# Editing a nanobody against a Pasteurella multocida DNA repair protein

The target, a DNA repair protein from Pasteurella multocida (possibly one domain of it): MFIQNLNKEQQSAFLFLAQELIKADGTLEKAEVAILETLKQQTFPDTTEKEIALDKLPQVFNTKIATNSALLELIAIAHADEQYHENEKSLISTYAQAFNVNQDTLFLLETWVKKQIELSKEAMQLLNQ

The starting nanobody, numbered sequentially like the target: QVQLQESGGGLVQAGGSLKLSCTASGLKFSIARMGWFRQIARKKREFVASIFGDGAIINYLDSVKGRFIISRDDAKNTLYLQMNSLKPEDTAVYYCAASTRISFKNFESEFSYWGQGTQVTVSS

Co-folded model of the target and the binder:
Amino acid sequence: MFIQNLNKEQQSAFLFLAQELIKADGTLEKAEVAILETLKQQTFPDTTEKEIALDKLPQVFNTKIATNSALLELIAIAHADEQYHENEKSLISTYAQAFNVNQDTLFLLETWVKKQIELSKEAMQLLNQ
Amino acid sequence: QVQLQESGGGLVQAGGSLKLSCTASGLKFSIARMGWFRQIARKKREFVASIFGDGAIINYLDSVKGRFIISRDDAKNTLYLQMNSLKPEDTAVYYCAASTRISFKNFESEFSYWGQGTQVTVSS
Repeated sequence: MFIQNLNKEQQSAFLFLAQELIKADGTLEKAEVAILETLKQQTFPDTTEKEIALDKLPQVFNTKIATNSALLELIAIAHADEQYHENEKSLISTYAQAFNVNQDTLFLLETWVKKQIELSKEAMQLLNQ
Repeated sequence: QVQLQESGGGLVQAGGSLKLSCTASGLKFSIARMGWFRQIARKKREFVASIFGDGAIINYLDSVKGRFIISRDDAKNTLYLQMNSLKPEDTAVYYCAASTRISFKNFESEFSYWGQGTQVTVSS
């Protein structure tokens, strides 16, 4: 959804951040892998993950829209299996700090993702009527 | 310019304890993965412990697990290693290391910044 707000360089960095987030618990969940593949379908052609150091994130993600778009997508990936593991929570917090996003803003972004998950659960209930 | 400075090394009898400290400057400490490595004699440096983020992701060398405790104080930009139940084979130069790479691997090559080392000697 928000990947389209990123340019190609930002998309390559985002894919790397997403890949490392999926690895954070030491075992990959099939749902998290499927989300990553879906994200890759939303990028420009031939976009591949490109390593980026945490201290370089503000240089690449140089607008609030780019930063918050990346964080929203990363938070969504962390909630993909309906569990927000401590390793993923720690990494998301570290990403936010590297982006210079304060805790109040991070809380708003996480809250929005939780609302989207609840809305999706309601939609599935309706579809099964 | 990143600077890492270790302290707290010294001579201790087997079974004793030491606490190492590492003060960091020139990097955003809260986002850095911090680690301890040690070098025994002329061997390559071996991984001892690492801590990432707010302390949720911690790894230890198997031979020190349960005896050593890594911790960090982001307000003081300081990394710690509490070393308990020390053995003569723990004798080494201990190095503080830092990385801003997003990686959970603990190879020496994953860490870009290093201190000068502090000697720990454990006598029989």

All structures and outcomes here were computed, and none was measured in an assay.

1. Lys28Arg + Ser30Gln left the binder about as sticky toward the target as the starting design, by prediction. In CDR1, Arg28 kept the lysine's hydrogen bonds to the target's Gln97 backbone and Asn100, and added packing and a backbone hydrogen bond at Ala98. However, Gln30 lost the serine's hydrogen bond to target Gln97, and the binder's Thr100 lost one to target Asp55. Gains and losses may have cancelled, and the starting design remained the parent.

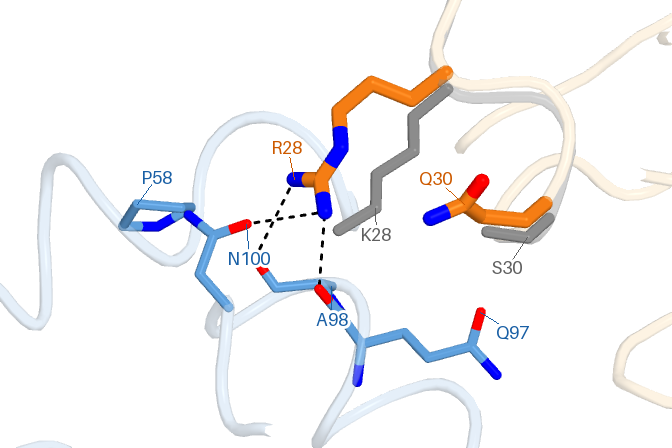
Lys28Arg + Ser30Gln beside target Gln97, Ala98 and Asn100, with old side chains gray, new ones orange and target residues blue. In every panel, a dashed line is a polar contact in that particular model; the description keeps to bonds found in a majority of the models.

2. With Lys28Arg + Ala56Lys, predicted binding was enhanced. Arg28 again reached target Ala98 as well as Gln97 and Asn100, plausibly because its guanidinium group can donate hydrogen bonds in several directions. In CDR2, Lys56 only grazed target Glu86 and Ser90, much as alanine had. The binder's Asp54 and Phe104 gained packing, while its Ile31 and Phe52 lost some. Neither edit could be credited alone, and both entered the new parent.

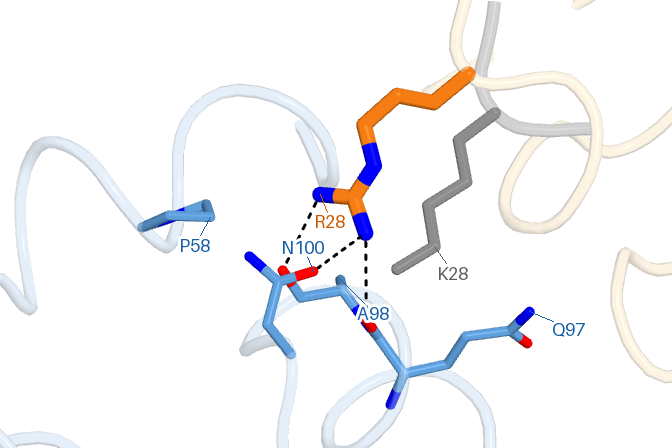
Lys28Arg beside target Pro58, Gln97, Ala98 and Asn100.

3. Lys56Leu + Thr100Asn greatly destabilized the modelled complex. Leu56 packed against target Ser90. In CDR3, the new asparagine kept the backbone-to-backbone hydrogen bond with target Leu54 but lost the threonine's hydrogen bond and packing with Asp55. The binder's Arg28, Ile31 and Asp54 also lost packing. Weaker contact around target Asp55 was a plausible cause, though the edits were not separated. The parent was kept.

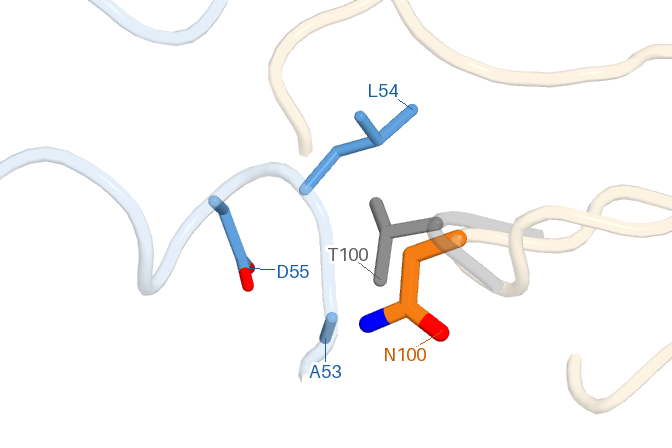
Thr100Asn beside target Ala53, Leu54 and Asp55.

4. The prediction for Arg28Tyr + Ile31Glu + Phe104Tyr was, in short, far worse. The variant could not be placed reliably on the target and was dropped. In the parent, Arg28 had supplied hydrogen bonds, Ile31 in CDR1 had packed against target Leu54, Asp55, Gln97 and Ala98, and Phe104 in CDR3 against Ala24, Asn87 and Leu91. Losing the guanidinium, bringing a negative charge near target Asp55 or crowding in a hydroxyl could each have done harm.

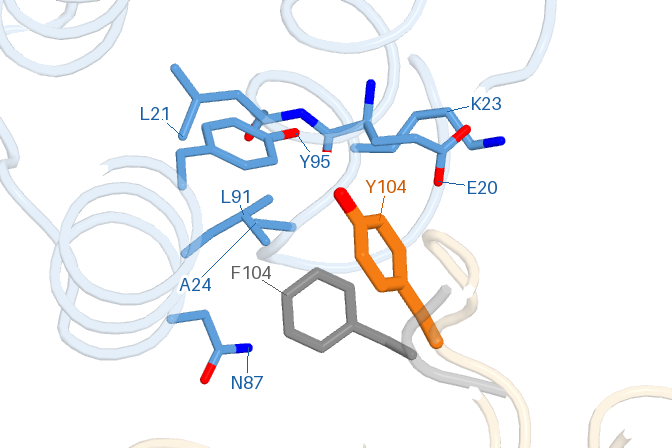
Phe104Tyr, laid onto the parent's pose, near target Ala24, Asn87 and Leu91.

5. With Ile31Gln in place, predicted binding fell steeply, and the binder's position became uncertain. This lone edit showed how much the model depended on Ile31. Its branched hydrocarbon had rested against target Leu54 and Ala98, where a flexible polar amide probably could not repay the cost of shedding water. The parent kept isoleucine.

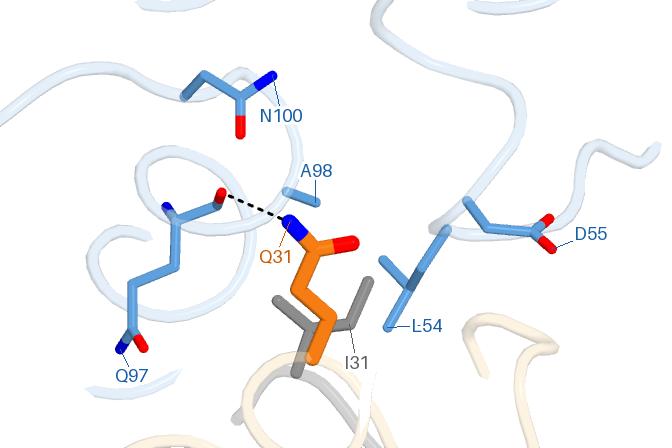
Ile31Gln near target Leu54, Asp55, Gln97 and Ala98.

6. Ile102Leu was computed to be far worse, with no dependable binding arrangement, and was set aside. Ile102 in CDR3 had nestled among the target's helical residues Phe16, Glu20, Leu54 and Tyr95. Leucine has the same size and similar hydrophobicity but branches one carbon farther from the backbone, so the site appeared to select for shape.

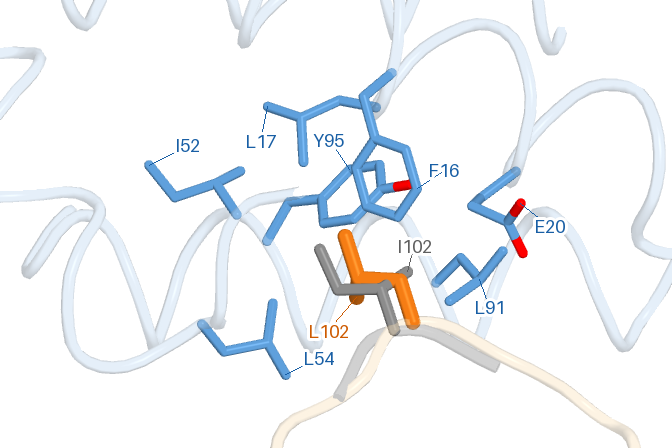
Ile102Leu near target Phe16, Glu20, Leu54 and Tyr95.

7. Thr100Asp + Ile102Glu made the binder much less sticky toward the target in the model, which found no convincing placement. The edits put carboxylates where threonine had touched target Asp55 and where isoleucine had packed beside Glu20 and Phe16. Repulsion between like charges and loss of hydrophobic packing were both likely, but their shares were unknown. Neither edit was retained.

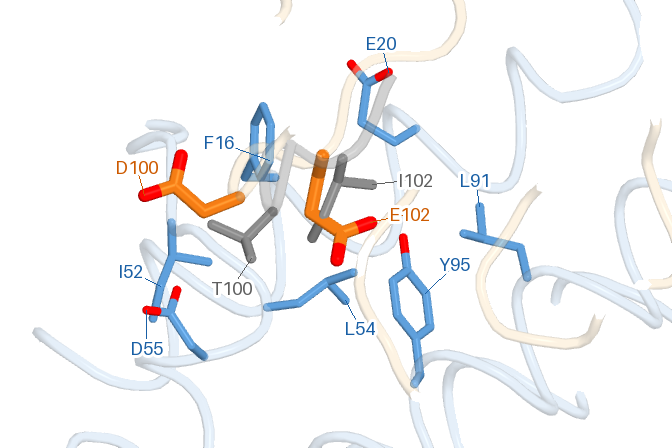
Thr100Asp + Ile102Glu, laid onto the parent's pose, near target Phe16, Glu20, Leu54 and Asp55.

8. With Ile102Ala, predicted binding was greatly diminished. Alanine still touched target Phe16 and Leu54 but no longer reached Glu20 or Tyr95. The binder's Thr100 also let go of target Asp55, and its Phe104 of Asn87. Together with the leucine result, this suggested that the pocket needed both filling and the proper shape, and that its occupant steadied the rest of CDR3. Ile102 stayed.

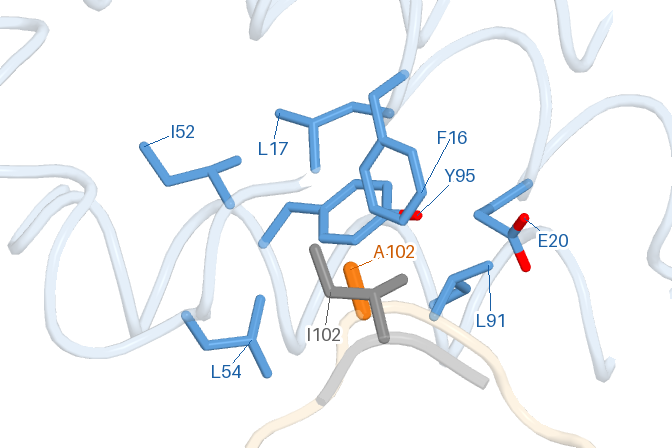
Ile102Ala near target Phe16, Glu20, Leu54 and Tyr95.

9. Thr100Tyr stabilized the modelled complex. Tyrosine preserved the backbone hydrogen bond with target Leu54 and still packed against Asp55, although the threonine's hydrogen bond to Asp55 disappeared. That bond was therefore dispensable in the model. The broad aromatic ring may have covered this helical surface better, but no new contact accounted for the gain. This variant became the parent.

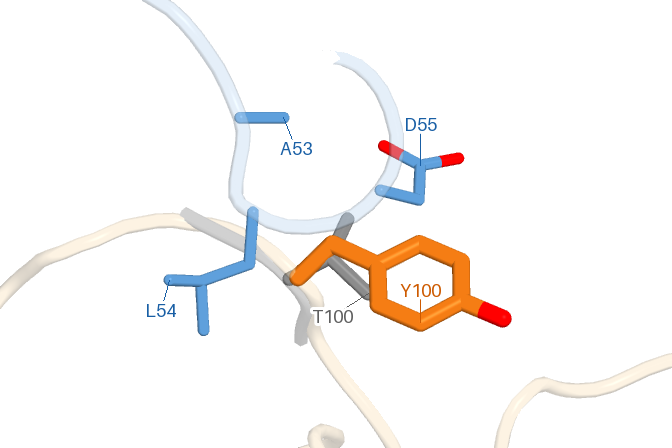
Thr100Tyr beside target Ala53, Leu54 and Asp55.

10. In a word, Ser30Gln + Gly53Ala + Ser99Thr was predicted to be better. The parent's Ser30 had only skimmed target Gln97, whereas the longer Gln30 packed against it. Ala53 in CDR2 came lightly against target Thr94, which glycine had not steadily touched, and position 99 in CDR3 made no lasting contact either way. Arg28 lost its packing on target Ala98. Added packing or stiffer loops could have helped, but no edit was isolated, and all three passed into the new parent.

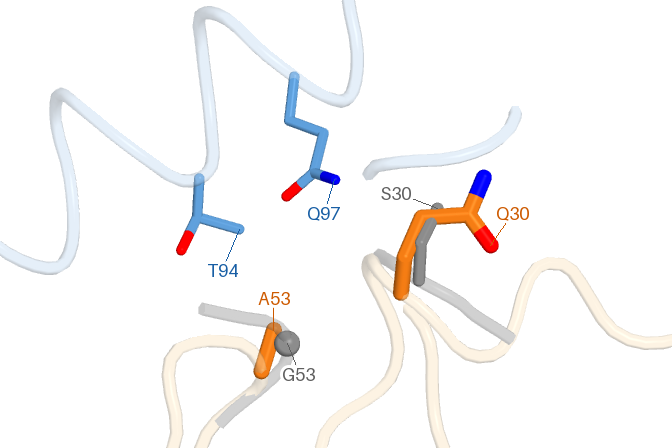
Ser30Gln + Gly53Ala beside target Thr94 and Gln97.

11. With Phe52Leu in place, predicted binding fell. Both side chains at this CDR2 position merely brushed target Ser90, so direct contact did not explain the decline. Elsewhere, the binder's Gln30 lost packing on target Gln97, and its Phe104 on Asn87. The aromatic ring may have braced the neighbouring loops, and it was kept.

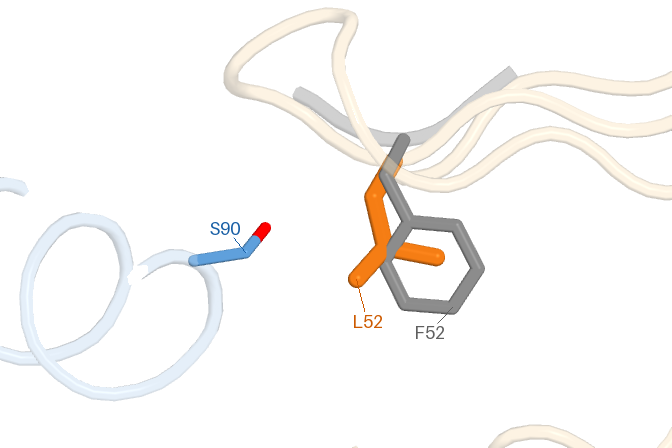
Phe52Leu near target Ser90.

12. Asp54Tyr + Ile102Phe was judged far worse by the model, which could not settle on a bound position. The binder's Asp54 had both hydrogen-bonded to and packed against target Ser90, while Ile102 had filled the pocket at target Phe16 and Tyr95. A phenyl ring may have been too bulky for a site that had not tolerated leucine, though Tyr54 could also have contributed. The parent was unchanged.

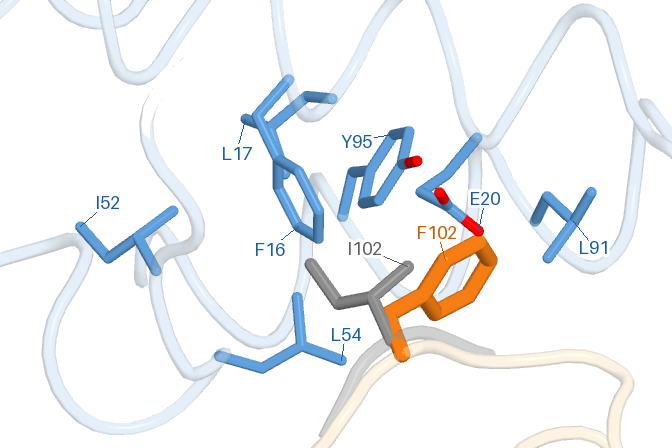
Ile102Phe near target Phe16, Glu20, Leu54 and Tyr95.

13. Arg28Lys + Tyr100Thr, which restored two starting residues, rendered the binder less sticky toward the target by prediction. Lys28 held target Gln97 and Asn100 but lacked the arginine's hydrogen bond to the Ala98 backbone. Thr100 regained its hydrogen bond to target Asp55, yet the variant was still worse. This agreed with the earlier preference for tyrosine without isolating the arginine's contribution. Arg28 and Tyr100 remained.

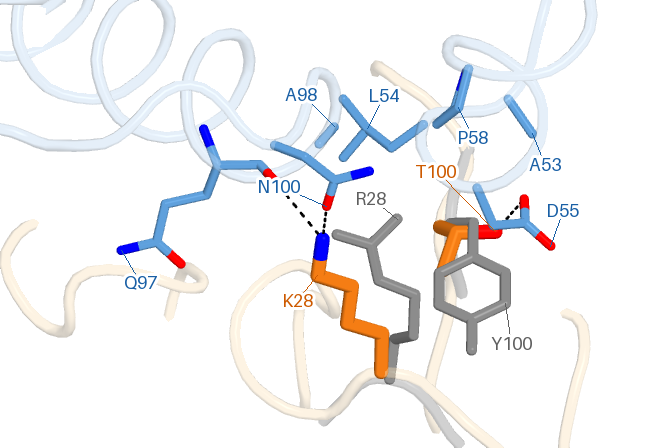
Arg28Lys + Tyr100Thr beside target Leu54, Asp55, Gln97, Ala98 and Asn100.

14. With Phe107Pro + Ser109Thr + Glu110Gly, predicted binding was roughly preserved. None of these CDR3 positions held steady contact with the target before or after. The binder's Phe104 gained a backbone hydrogen bond to target Glu20 and its Lys105 packed against Lys23, while its Gln30 lost packing on Gln97. These indirect shifts brought no clear advantage, so the parent stood.

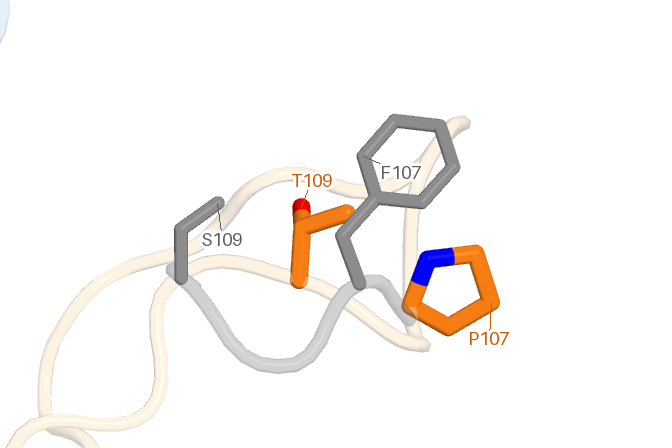
Phe107Pro + Ser109Thr, with the parent laid onto the new pose and no target residue close enough to draw.

15. Phe107Pro alone left the stability of the modelled complex essentially unchanged. Neither residue engaged the target, although the binder's Ile102 picked up packing against target Leu91. The loop apparently tolerated proline's restricted backbone here, but the edit was not adopted.

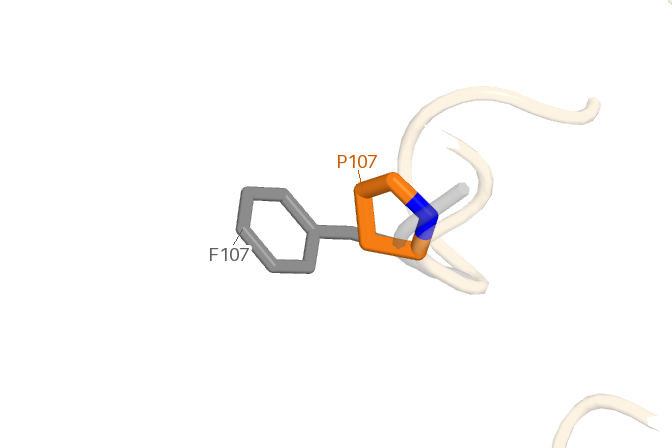
Phe107Pro, with no target residue close enough to draw.

16. The prediction for Ser109Thr was, in a word, neutral. The edit kept a hydroxyl and added a methyl group at a position clear of the target, and no contacts changed. The parent retained serine.

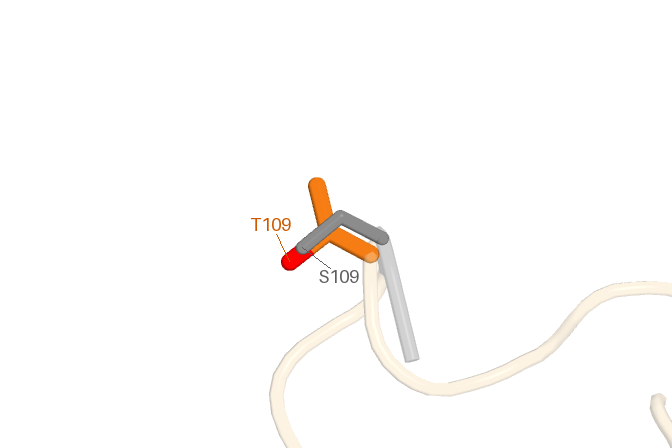
Ser109Thr, with no target residue close enough to draw.

17. With Gln30Tyr + Asp54Ser + Tyr100Val in place, predicted binding fell sharply. Tyr30 still packed against target Gln97, Ser54 kept the hydrogen bond and packing with Ser90, and Val100 kept the backbone bond with Leu54 and packing on Asp55. The contacts thus did not explain the loss. Removing the ring at binder position 100 was one candidate, given the earlier threonine comparison, but the other edits could not be cleared. The variant was dropped.

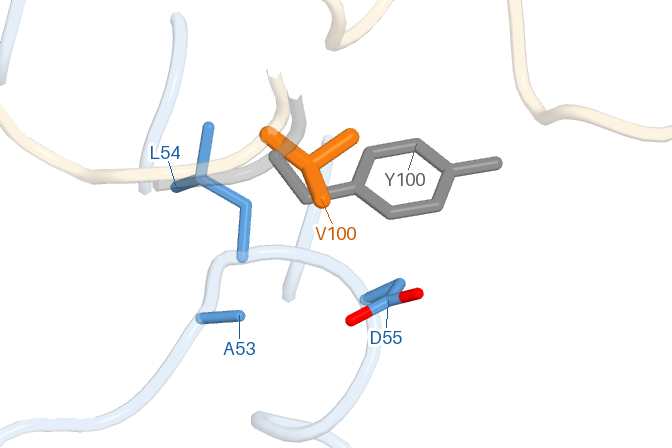
Tyr100Val beside target Ala53, Leu54 and Asp55.

18. Ile58Thr + Phe107Pro + Ser109Thr was computed to be worse. None of the three positions touched the target steadily, but the binder's Lys105 came close to target Lys23, a potentially repulsive pairing of positive charges. The latter two edits had each been neutral alone, which cast suspicion on Ile58Thr in CDR2, although the combination itself could have been responsible. The parent was kept.

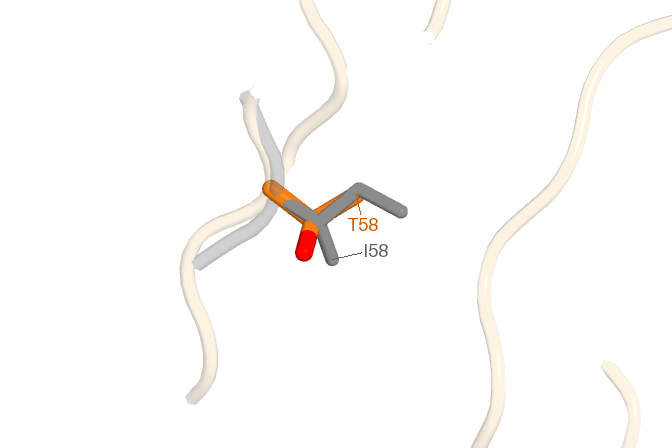
Ile58Thr, with no target residue close enough to draw.

The best design overall was variant 10, which carried Lys28Arg + Ser30Gln + Gly53Ala + Ala56Lys + Ser99Thr + Thr100Tyr. It was predicted to bind far better than the starting nanobody, with a confidently modelled interface.

Its sequence: QVQLQESGGGLVQAGGSLKLSCTASGLRFQIARMGWFRQIARKKREFVASIFADGKIINYLDSVKGRFIISRDDAKNTLYLQMNSLKPEDTAVYYCAATYRISFKNFESEFSYWGQGTQVTVSS

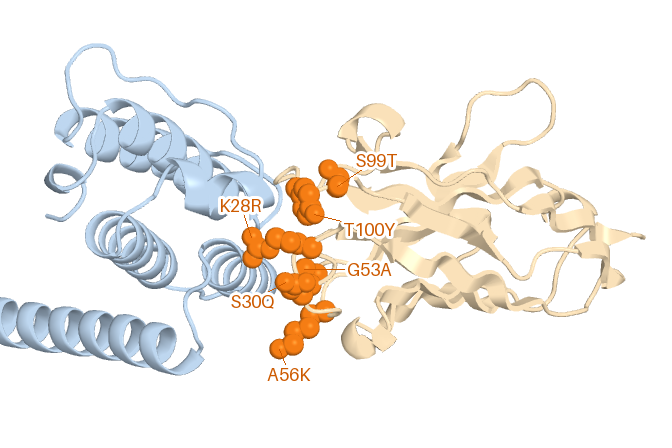
The whole final complex, with the target pale blue, the binder pale orange and side chains that differ from the start as orange spheres.

Against this target, the predictions favored well-fitted hydrophobic side chains on a largely helical surface. The clearest preferences were for isoleucine at binder position 102, among target Phe16, Glu20, Leu54 and Tyr95, and at position 31, against target Leu54 and Ala98. At binder position 100 they favored tyrosine, packed on target Asp55 with its backbone bonded to Leu54. Phenylalanine was preferred to leucine at position 52, perhaps as structural support.

The favored design also used Arg28 to hydrogen-bond with the target's Gln97 and Ala98 backbone and Asn100, Gln30 to pack on target Gln97, and Asp54 to hydrogen-bond with target Ser90. Its Arg101 formed a salt bridge with target Glu51, its Ile57 packed on target Asn87 and Ser90, and its Phe104 covered target Ala24, Asn87 and Leu91. None of these residues was tested by a lone edit.

The predictions argued against shrinking or reshaping the binder's Ile102 and against making its Ile31 polar. Less certainly, they disfavored acidic side chains near target Glu20 and Asp55. Single edits at binder positions 107 and 109, away from the target, offered no predicted gain.